Nanobody substitutions against a bacterial FMN-binding domain-containing protein

Target sequence: MSWVRYTVPAAAILSAASPAYAVRYLSIEEAQKEAFPSATHFSEVQTGRVWKAEAAGKVVGFFVFDRVVGKHLFIDYAVALTPAGAVHKVEILEYRESYGGEIRSSSWLAQFAGKTSSSALKINGDIRNIAGATLSSTHVTEGVKRILAAYGNRLR

Starting nanobody, numbered sequentially along the chain: QLQLVESGGGLVQAGGSMRLSCAASGSILTNNAGWHRQAPGKQRELVAAILWDTIYYDDSVKGRFTISRDNTKNTVYLQMNSLKVEDTAVYYCARDDVSGTNPTFYWGQGTQVTVSS

Structure prediction before any mutation:
Amino acid sequence: MSWVRYTVPAAAILSAASPAYAVRYLSIEEAQKEAFPSATHFSEVQTGRVWKAEAAGKVVGFFVFDRVVGKHLFIDYAVALTPAGAVHKVEILEYRESYGGEIRSSSWLAQFAGKTSSSALKINGDIRNIAGATLSSTHVTEGVKRILAAYGNRLR
Amino acid sequence: QLQLVESGGGLVQAGGSMRLSCAASGSILTNNAGWHRQAPGKQRELVAAILWDTIYYDDSVKGRFTISRDNTKNTVYLQMNSLKVEDTAVYYCARDDVSGTNPTFYWGQGTQVTVSS
């Protein structure tokens, strides 16, 4: 029964381990819709990790779910890629720490658009730091770089 | 109905070693796994994690702790060497659940590790 996951103390503890300032912004489906509003179909390329987005039988991009560590707790985020493997969008799904939530800023996240596997992806290089959020911004930036290295030339 | 069973905790002298195990039973999971700890008066903190292609260690444990997994047994390990009194905490295993609409972790109930001087 699906409710068992909902009421199992271990599952509740997984979410409840987050401090009171933790914020969940988007589910996977909501993040996919935000990244690819024209898509009518998402199919898994890699279970729980990579989805192909299609509109009218045409690939419009790929959605990659990822997780990095902020200071002490996980940041759930996603990298949407163009069909050619460049970053289309980066979205924060859940942020669990008291500081550093500024990485959800649309202006900060917009810096990733157009980045490729050959981009530097370096804080205070091609990606601005956020004062008070250096660990989170650095770790998300490193995560985007790893995703591009893994998938930027390998998805069809 | 994922269940996580942690084992291996207990009392150990400073400088000693201990191995924690976390066996998962139930549904298929991603290969993601982690160990967190919570000392009295502190926030729960990540100690080590396997996140797809990346292994993370907190700076306080680098070089002393090793996370590993045996996928055939669906078991995650934390080898802890050169233990210090500061490592005393409840250690929690976490396994990833990215099914459905919300990514969550499943947590074990914790195992106490006590390092005596």
């Amino acid at each position: 029964m699906s409710w068992v996951r909902y009421t199992v103390p271990a599952a509740a503890i997984l979410s409840a381990a987050s401090p009171a300032y933790a914020v969940r912004y988007l589910s996977i489906e909501e993040a996919q819709k935000e990244a690819f509003p024209s898509a009518t179909h998402f199919s898994e390329v890699q279970t729980g990790r990579v989805w192909k987005a299609e509109a009218a039988g045409k690939v419009v991009g790929f959605f990659v779910f990822d997780r990095v560590v902020g200071k002490h707790l996980f940041i759930d985020y996603a990298v949407a890629l163009t069909p050619a493997g460049a970053v289309h969008k980066v979205e924060i799904l859940e942020y669990r720490e008291s500081y550093g939530g500024e990485i959800r800023s649309s202006s900060w996240l917009a810096q990733f658009a157009g980045k490729t596997s050959s981009s530097a992806l370096k804080i205070n290089g091609d990606i601005r730091n956020i004062a008070g959020a250096t660990l989170s911004s650095t770790h998300v930036t490193e995560g985007v770089k790893r995703i591009l290295a893994a998938y930027g030339n390998r998805l069809r | 109905q994922l269940q996580l069973v942690e084992s291996g905790g207990g009392l150990v002298q400073a400088g000693g070693s201990m191995r924690l195990s976390c066996a998962a039973s139930g549904s298929i999971l991603t290969n993601n796994a982690g160990w967190h700890r919570q000392a009295p008066g502190k926030q729960r903190e990540l100690v080590a994690a396997i996140l797809w292609d990346t292994i993370y260690y907190d700076d306080s444990v680098k070089g002393r702790f090793t996370i590993s997994r045996d996928n055939t047994k669906n078991t995650v390990y934390l080898q802890m060497n050169s233990l210090k009194v500061e490592d005393t905490a409840v250690y929690y295993c976490a396994r990833d659940d990215v099914s459905g609409t919300n990514p969550t972790f499943y947590w074990g109930q914790g195992t106490q590790v006590t390092v005596s001087s």

All structures and effects on binding described here are computed predictions, plausible but not measured.

Mutant 1. The binder changes L to D at position 51 in CDR2 and T to R at position 101 in CDR3. L51 rests against target R67 and F74, and T101 against target E29. The pair makes for a far worse binder in the prediction, so the starting design remains the template. No reliable pose emerges. Although each new charge looks complementary to a target neighbor, losing leucine's nonpolar contact may outweigh any attraction.

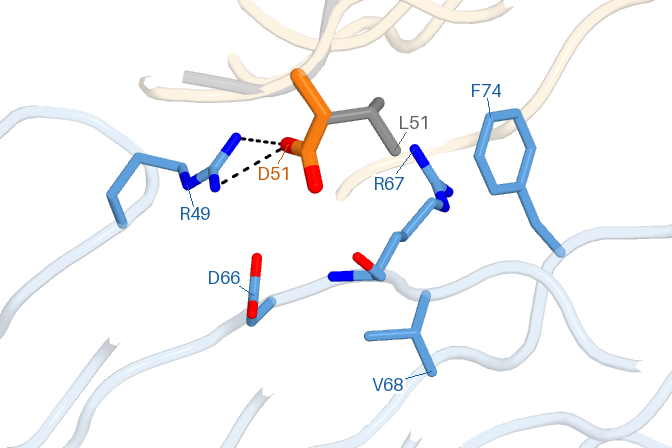
L to D at binder position 51 near target R67 and F74, with the old side chain gray, the new one orange and target residues blue. In every panel, a dashed line is a polar contact in that particular model; the discussion ignores those that don't recur across predictions.

Mutant 2. CDR3 takes D to I at position 96 and V to L at position 98. D96 forms a salt bridge with target R67, and V98 touches target G48. Following these substitutions, the complex shows severely impaired predicted binding. The binder cannot be placed with confidence, so the cause could be the missing charge, poorly fitting side chains or both.

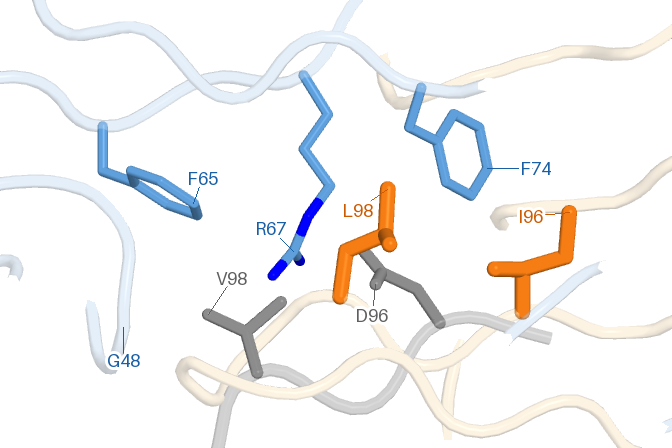
D to I at binder position 96 and V to L at 98, with target G48, F65 and R67.

Mutant 3. CDR2 takes A to V at position 49, L to Q at position 51 and Y to L at position 56. The old residues touch target F74, R67 with F74, and V69, respectively. Compared with the template, the mutant is predicted to be much weaker. Its pose is uncertain, but reshaping so much of a largely hydrophobic patch plausibly spoils the fit.

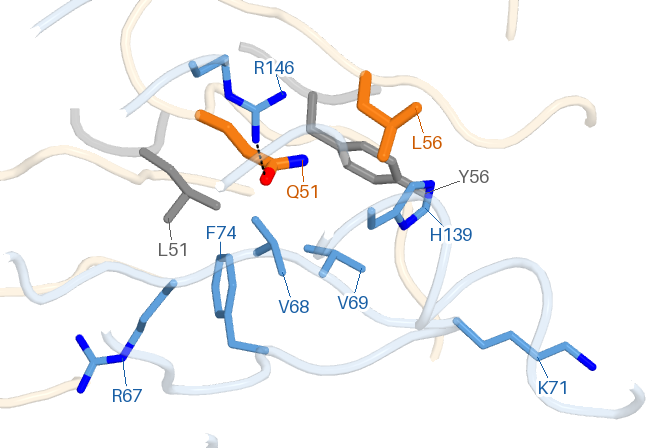
L to Q at binder position 51 and Y to L at 56, with target R67, V69 and F74.

Mutant 4. The binder changes L to H at position 51, G to I at position 100 and F to I at position 105. L51 and F105 both lie against target R67 and F74, while G100 has no steady partner. Modelled binding worsens sharply. In a shifted pose, H51 hydrogen-bonds to target D66, I100 makes a backbone hydrogen bond with target E29, and I105 meets target R67 and R96. Binder positions 36, 51 and 105 all lose target F74, and the new polar bonds probably cannot repay that packing.

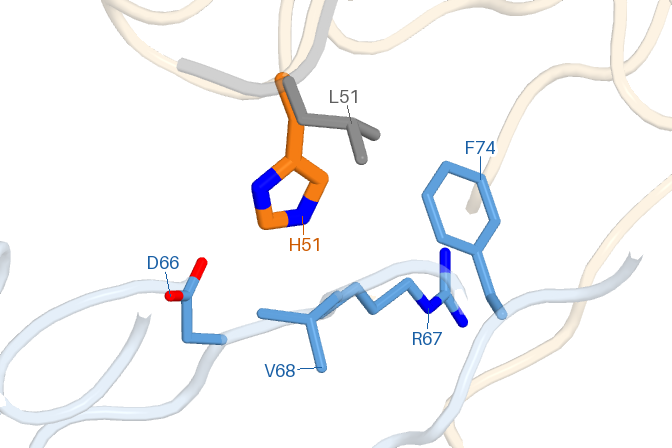
L to H at binder position 51, with target D66, R67 and F74.

Mutant 5. The binder changes L to F at position 29 in CDR1 and F to D at position 105. L29 has no steady target contact, and F105 touches target R67 and F74. Applied to the template, the pair is predicted to favor binding and is carried forward. As the pose moves, F29 reaches target T47, whose backbone gains a hydrogen bond from binder N31. D105 forms salt bridges with target R67 and R96, despite the like charge of target D76 nearby. Binder D96 gives up its bridge to R67, and binder H36 leaves F74. The gain could come from the aromatic contact, the charge pairing or both.

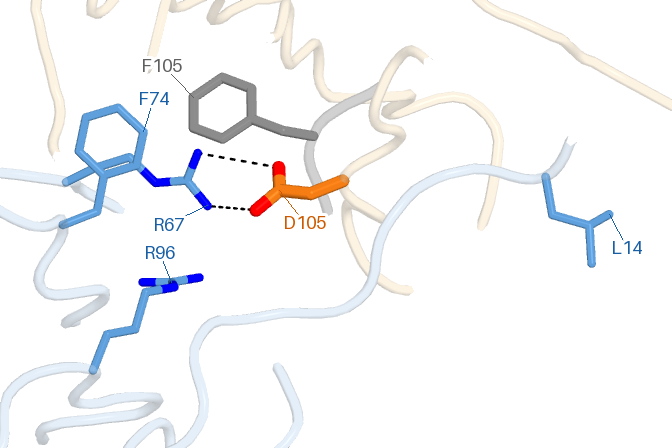
F to D at binder position 105, with target R67, F74 and R96.

Mutant 6. The only substitution is L to W at position 51, where the binder's leucine contacts target R67 and F74. This makes for a much worse predicted binder. W51 lies along target F65, D66 and R67 and hydrogen-bonds to D66, but no longer reaches F74. Binder F29 and N31 both lose target T47. The large ring appears to push the binder out of register, suggesting that shape matters here as well as hydrophobicity.

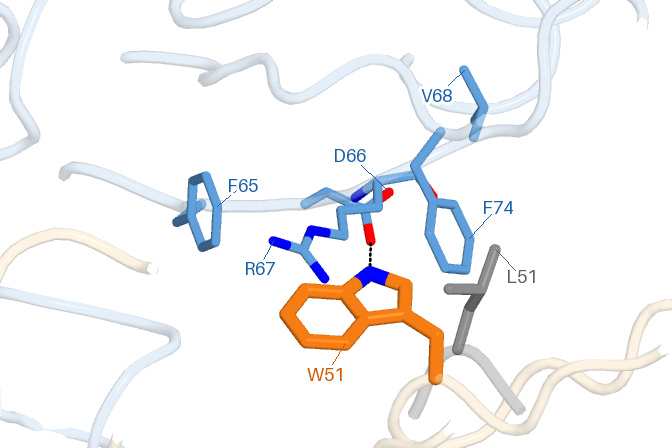
L to W at binder position 51, with target F65, D66, R67 and F74.

Mutant 7. The binder changes F to H at position 29 and V to I at position 98, which touch target T47 and G48, respectively. Following these substitutions, the modelled complex shows greatly impaired binding. I98 adds target F65 and binder D96 regains its bridge to target R67, but H29 only grazes T47 and binder N31 loses its bond there. A loosened CDR1 is one likely cause, though the bulkier I98 may also drive the shift in pose.

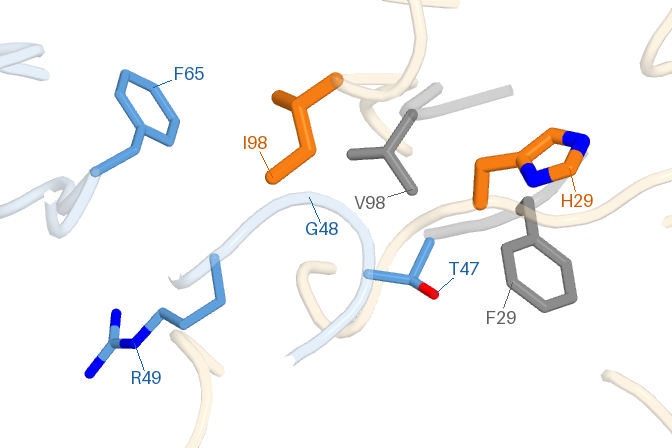
F to H at binder position 29 and V to I at 98, with target T47, G48 and F65.

Mutant 8. CDR2 takes W to F at position 52, where tryptophan lies against target R49, F65, D66 and R67. Against the template, the mutant is predicted to be stronger, and it becomes the new template. F52 keeps the same partners, and an adjusted pose brings binder T54 onto target R146. The smaller ring probably preserves the useful packing while letting CDR2 settle more comfortably.

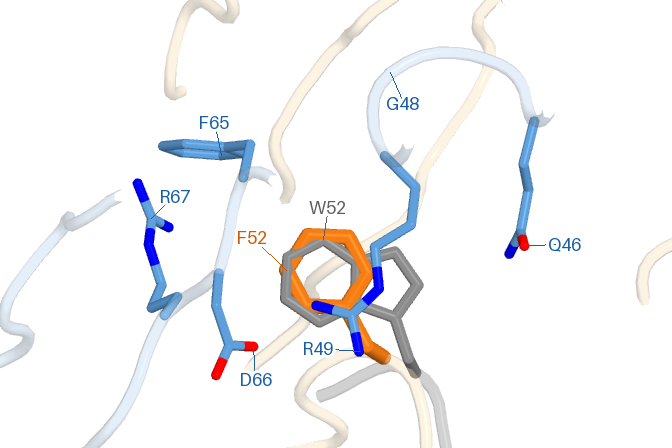
W to F at binder position 52, with target R49, F65, D66 and R67.

Mutant 9. CDR3 takes P to A at position 103, where proline touches target I28 and F65. Predicted binding roughly holds, and the template keeps proline. A103 scarcely reaches I28, and binder N102 loses its hydrogen bond to that residue's backbone. These contacts seem to contribute little in this template.

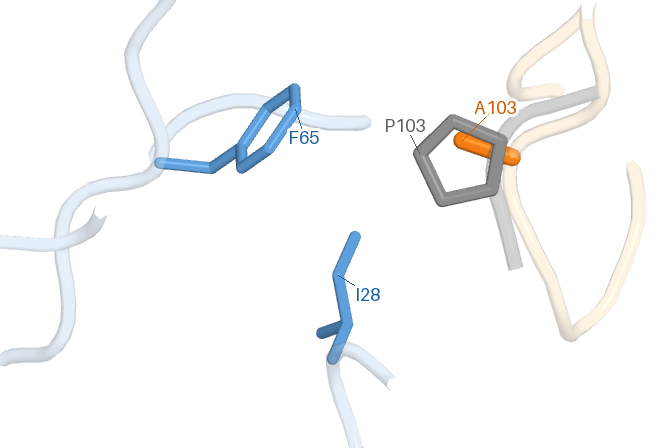
P to A at binder position 103, with target I28 and F65.

Mutant 10. The binder changes F to H at position 52 and V to K at position 98. F52 covers target R49 and F65 through R67, while V98 touches target T47 and G48. Applied to the template, the pair strongly disfavors computed binding. H52 hydrogen-bonds to R49 and D66 but leaves F65, K98 finds no steady partner, and binder N31 loses T47. Both sites appear to prefer nonpolar packing, though their effects cannot be separated.

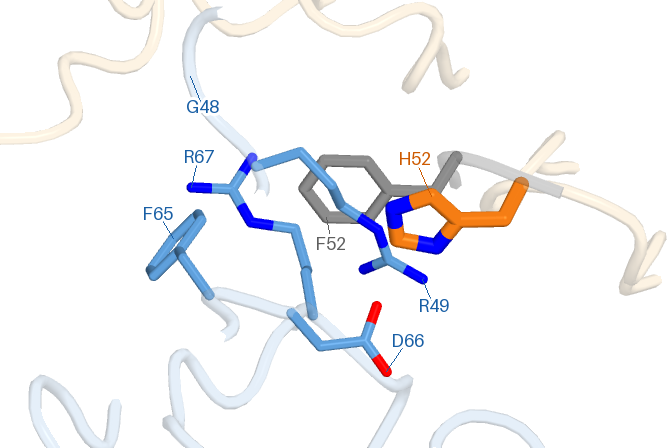
F to H at binder position 52, with target R49, F65 and D66.

Mutant 11. The binder changes N to Y at position 31, D to W at position 53 and Y to I at position 56. N31 hydrogen-bonds to the target backbone at T47 and G48, D53 pairs with target R49, and Y56 rests on target V69. Together they make for a far worse predicted binder. No dependable pose is available to explain why, but replacing small polar partners with bulky rings may both remove bonds and crowd the interface.

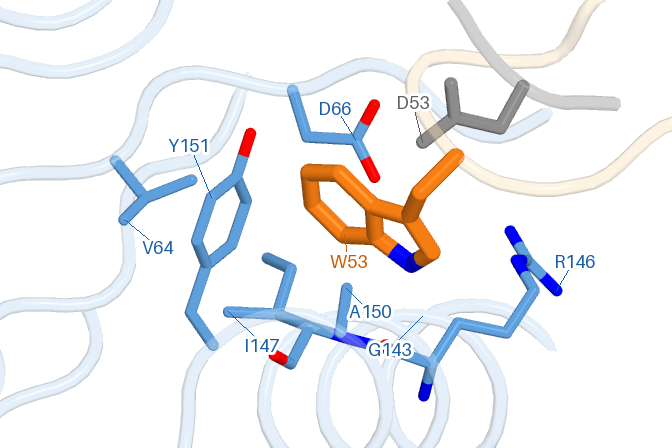
D to W at binder position 53, with target D66, R146 and I147.

Mutant 12. CDR1 takes N to V at position 32, where asparagine touches target R67. Following this substitution, the complex shows heavily impaired predicted binding. V32 still touches R67, while the pose shifts and binder V98 loses target T47. These modest contact changes do not explain so large a drop.

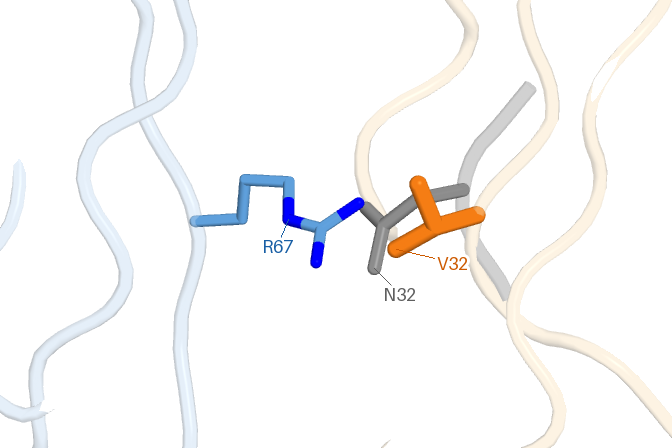
N to V at binder position 32, with target R67.

Mutant 13. The binder combines N to V at position 32, T to N at position 54 and D to L at position 96. N32 touches target R67, T54 touches target R146, and D96 has no steady partner in this template. The mutant is predicted to be stronger than the template and replaces it. V32 only brushes R67, N54 stays on R146, and L96 packs against target F65 and R67. In the new pose, binder T30, H36 and V98 gain target G48, F74 and I28, respectively, while hydrogen bonds from binder N31 to target T47 and binder N102 to I28 disappear. Trading an unpaired charge for hydrophobic contact is a plausible benefit, but it is not isolated. Since V32 alone fares badly, its companions apparently offset or alter its effect.

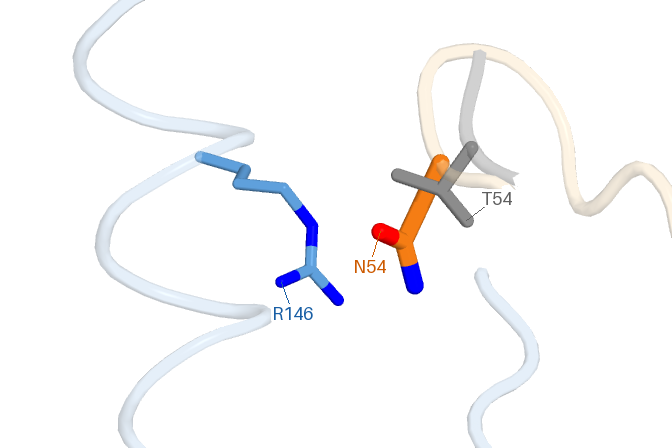
T to N at binder position 54, with target R146.

Mutant 14. The binder changes F to Q at position 29, Y to N at position 56 and L to Q at position 96. The old residues contact target T47, V69, and F65 with R67, respectively. Expected binding worsens greatly. Q29 and N56 keep their partners, but Q96 hardly reaches its own. Binder D53 loses its salt bridge to target R49, and binder T30 and V98 lose target G48 and I28, although binder D105 regains target R96. The amides probably stand in poorly for the nonpolar surfaces they replace.

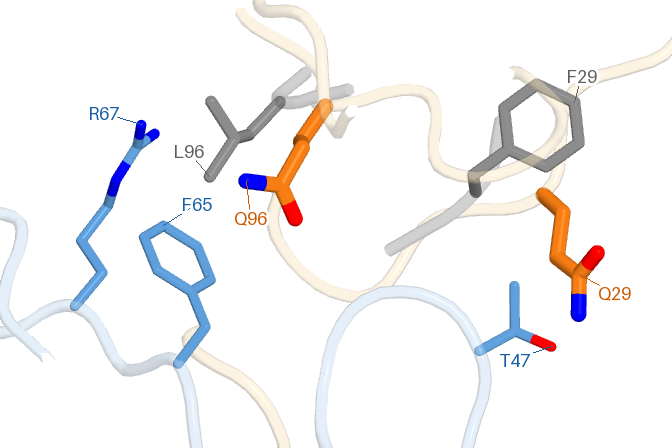
L to Q at binder position 96 and F to Q at 29, with target T47, F65 and R67.

Mutant 15. CDR2 takes F to Q at position 52, where the ring lies against target R49, F65 and D66. Applied to the template, this strongly disfavors predicted binding. Q52 keeps only R49, and binder T30, H36 and L96 slip off target G48, F74 and F65, respectively. The ring seems to steady the pose well beyond its own contacts.

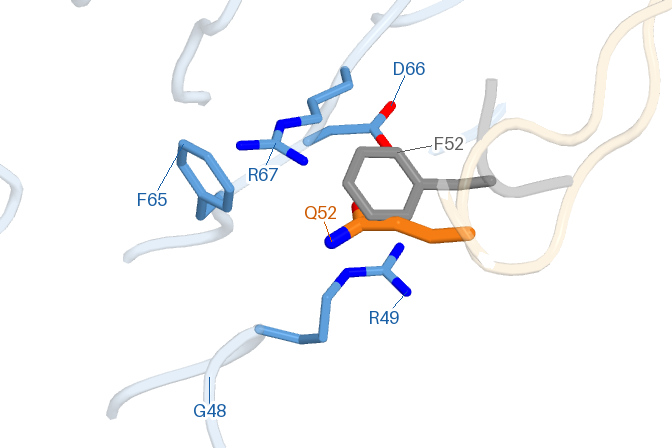
F to Q at binder position 52, with target R49, F65 and D66.

The best design is mutant 13, which is predicted to bind far better than the start and has a confidently modelled interface. It carries the new residues F29, V32, F52, N54, L96 and D105.

Final sequence: QLQLVESGGGLVQAGGSMRLSCAASGSIFTNVAGWHRQAPGKQRELVAAILFDNIYYDDSVKGRFTISRDNTKNTVYLQMNSLKVEDTAVYYCARLDVSGTNPTDYWGQGTQVTVSS

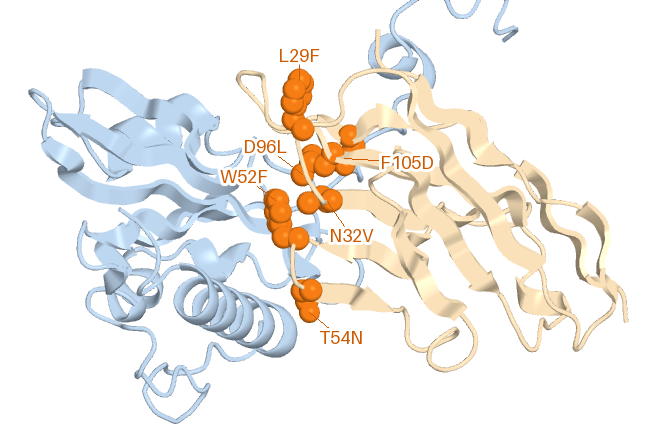
The final complex, with the target pale blue, the binder pale orange and side chains that differ from the start as orange spheres.

The predictions favor a binder that covers target F65, R67, V69 and F74 with well-fitted hydrophobic side chains. The clearest preferences are in CDR2: leucine at 51, against target R67 and F74, and phenylalanine at 52, against target R49, F65 and D66. Binder H36, L46, A49 and Y56 complete the cover of target V69 and F74. Evidence from combined substitutions also favors phenylalanine at binder position 29, leucine at 96, valine at 98, and aspartates at 53 and 105 facing target R49 and R67. Binder position 103 tolerates alanine. The predictions argue against tryptophan at 51, glutamine at 52, valine at 32 on its own, and generally against trading the nonpolar packing at 51 and 52 for hydrogen bonds.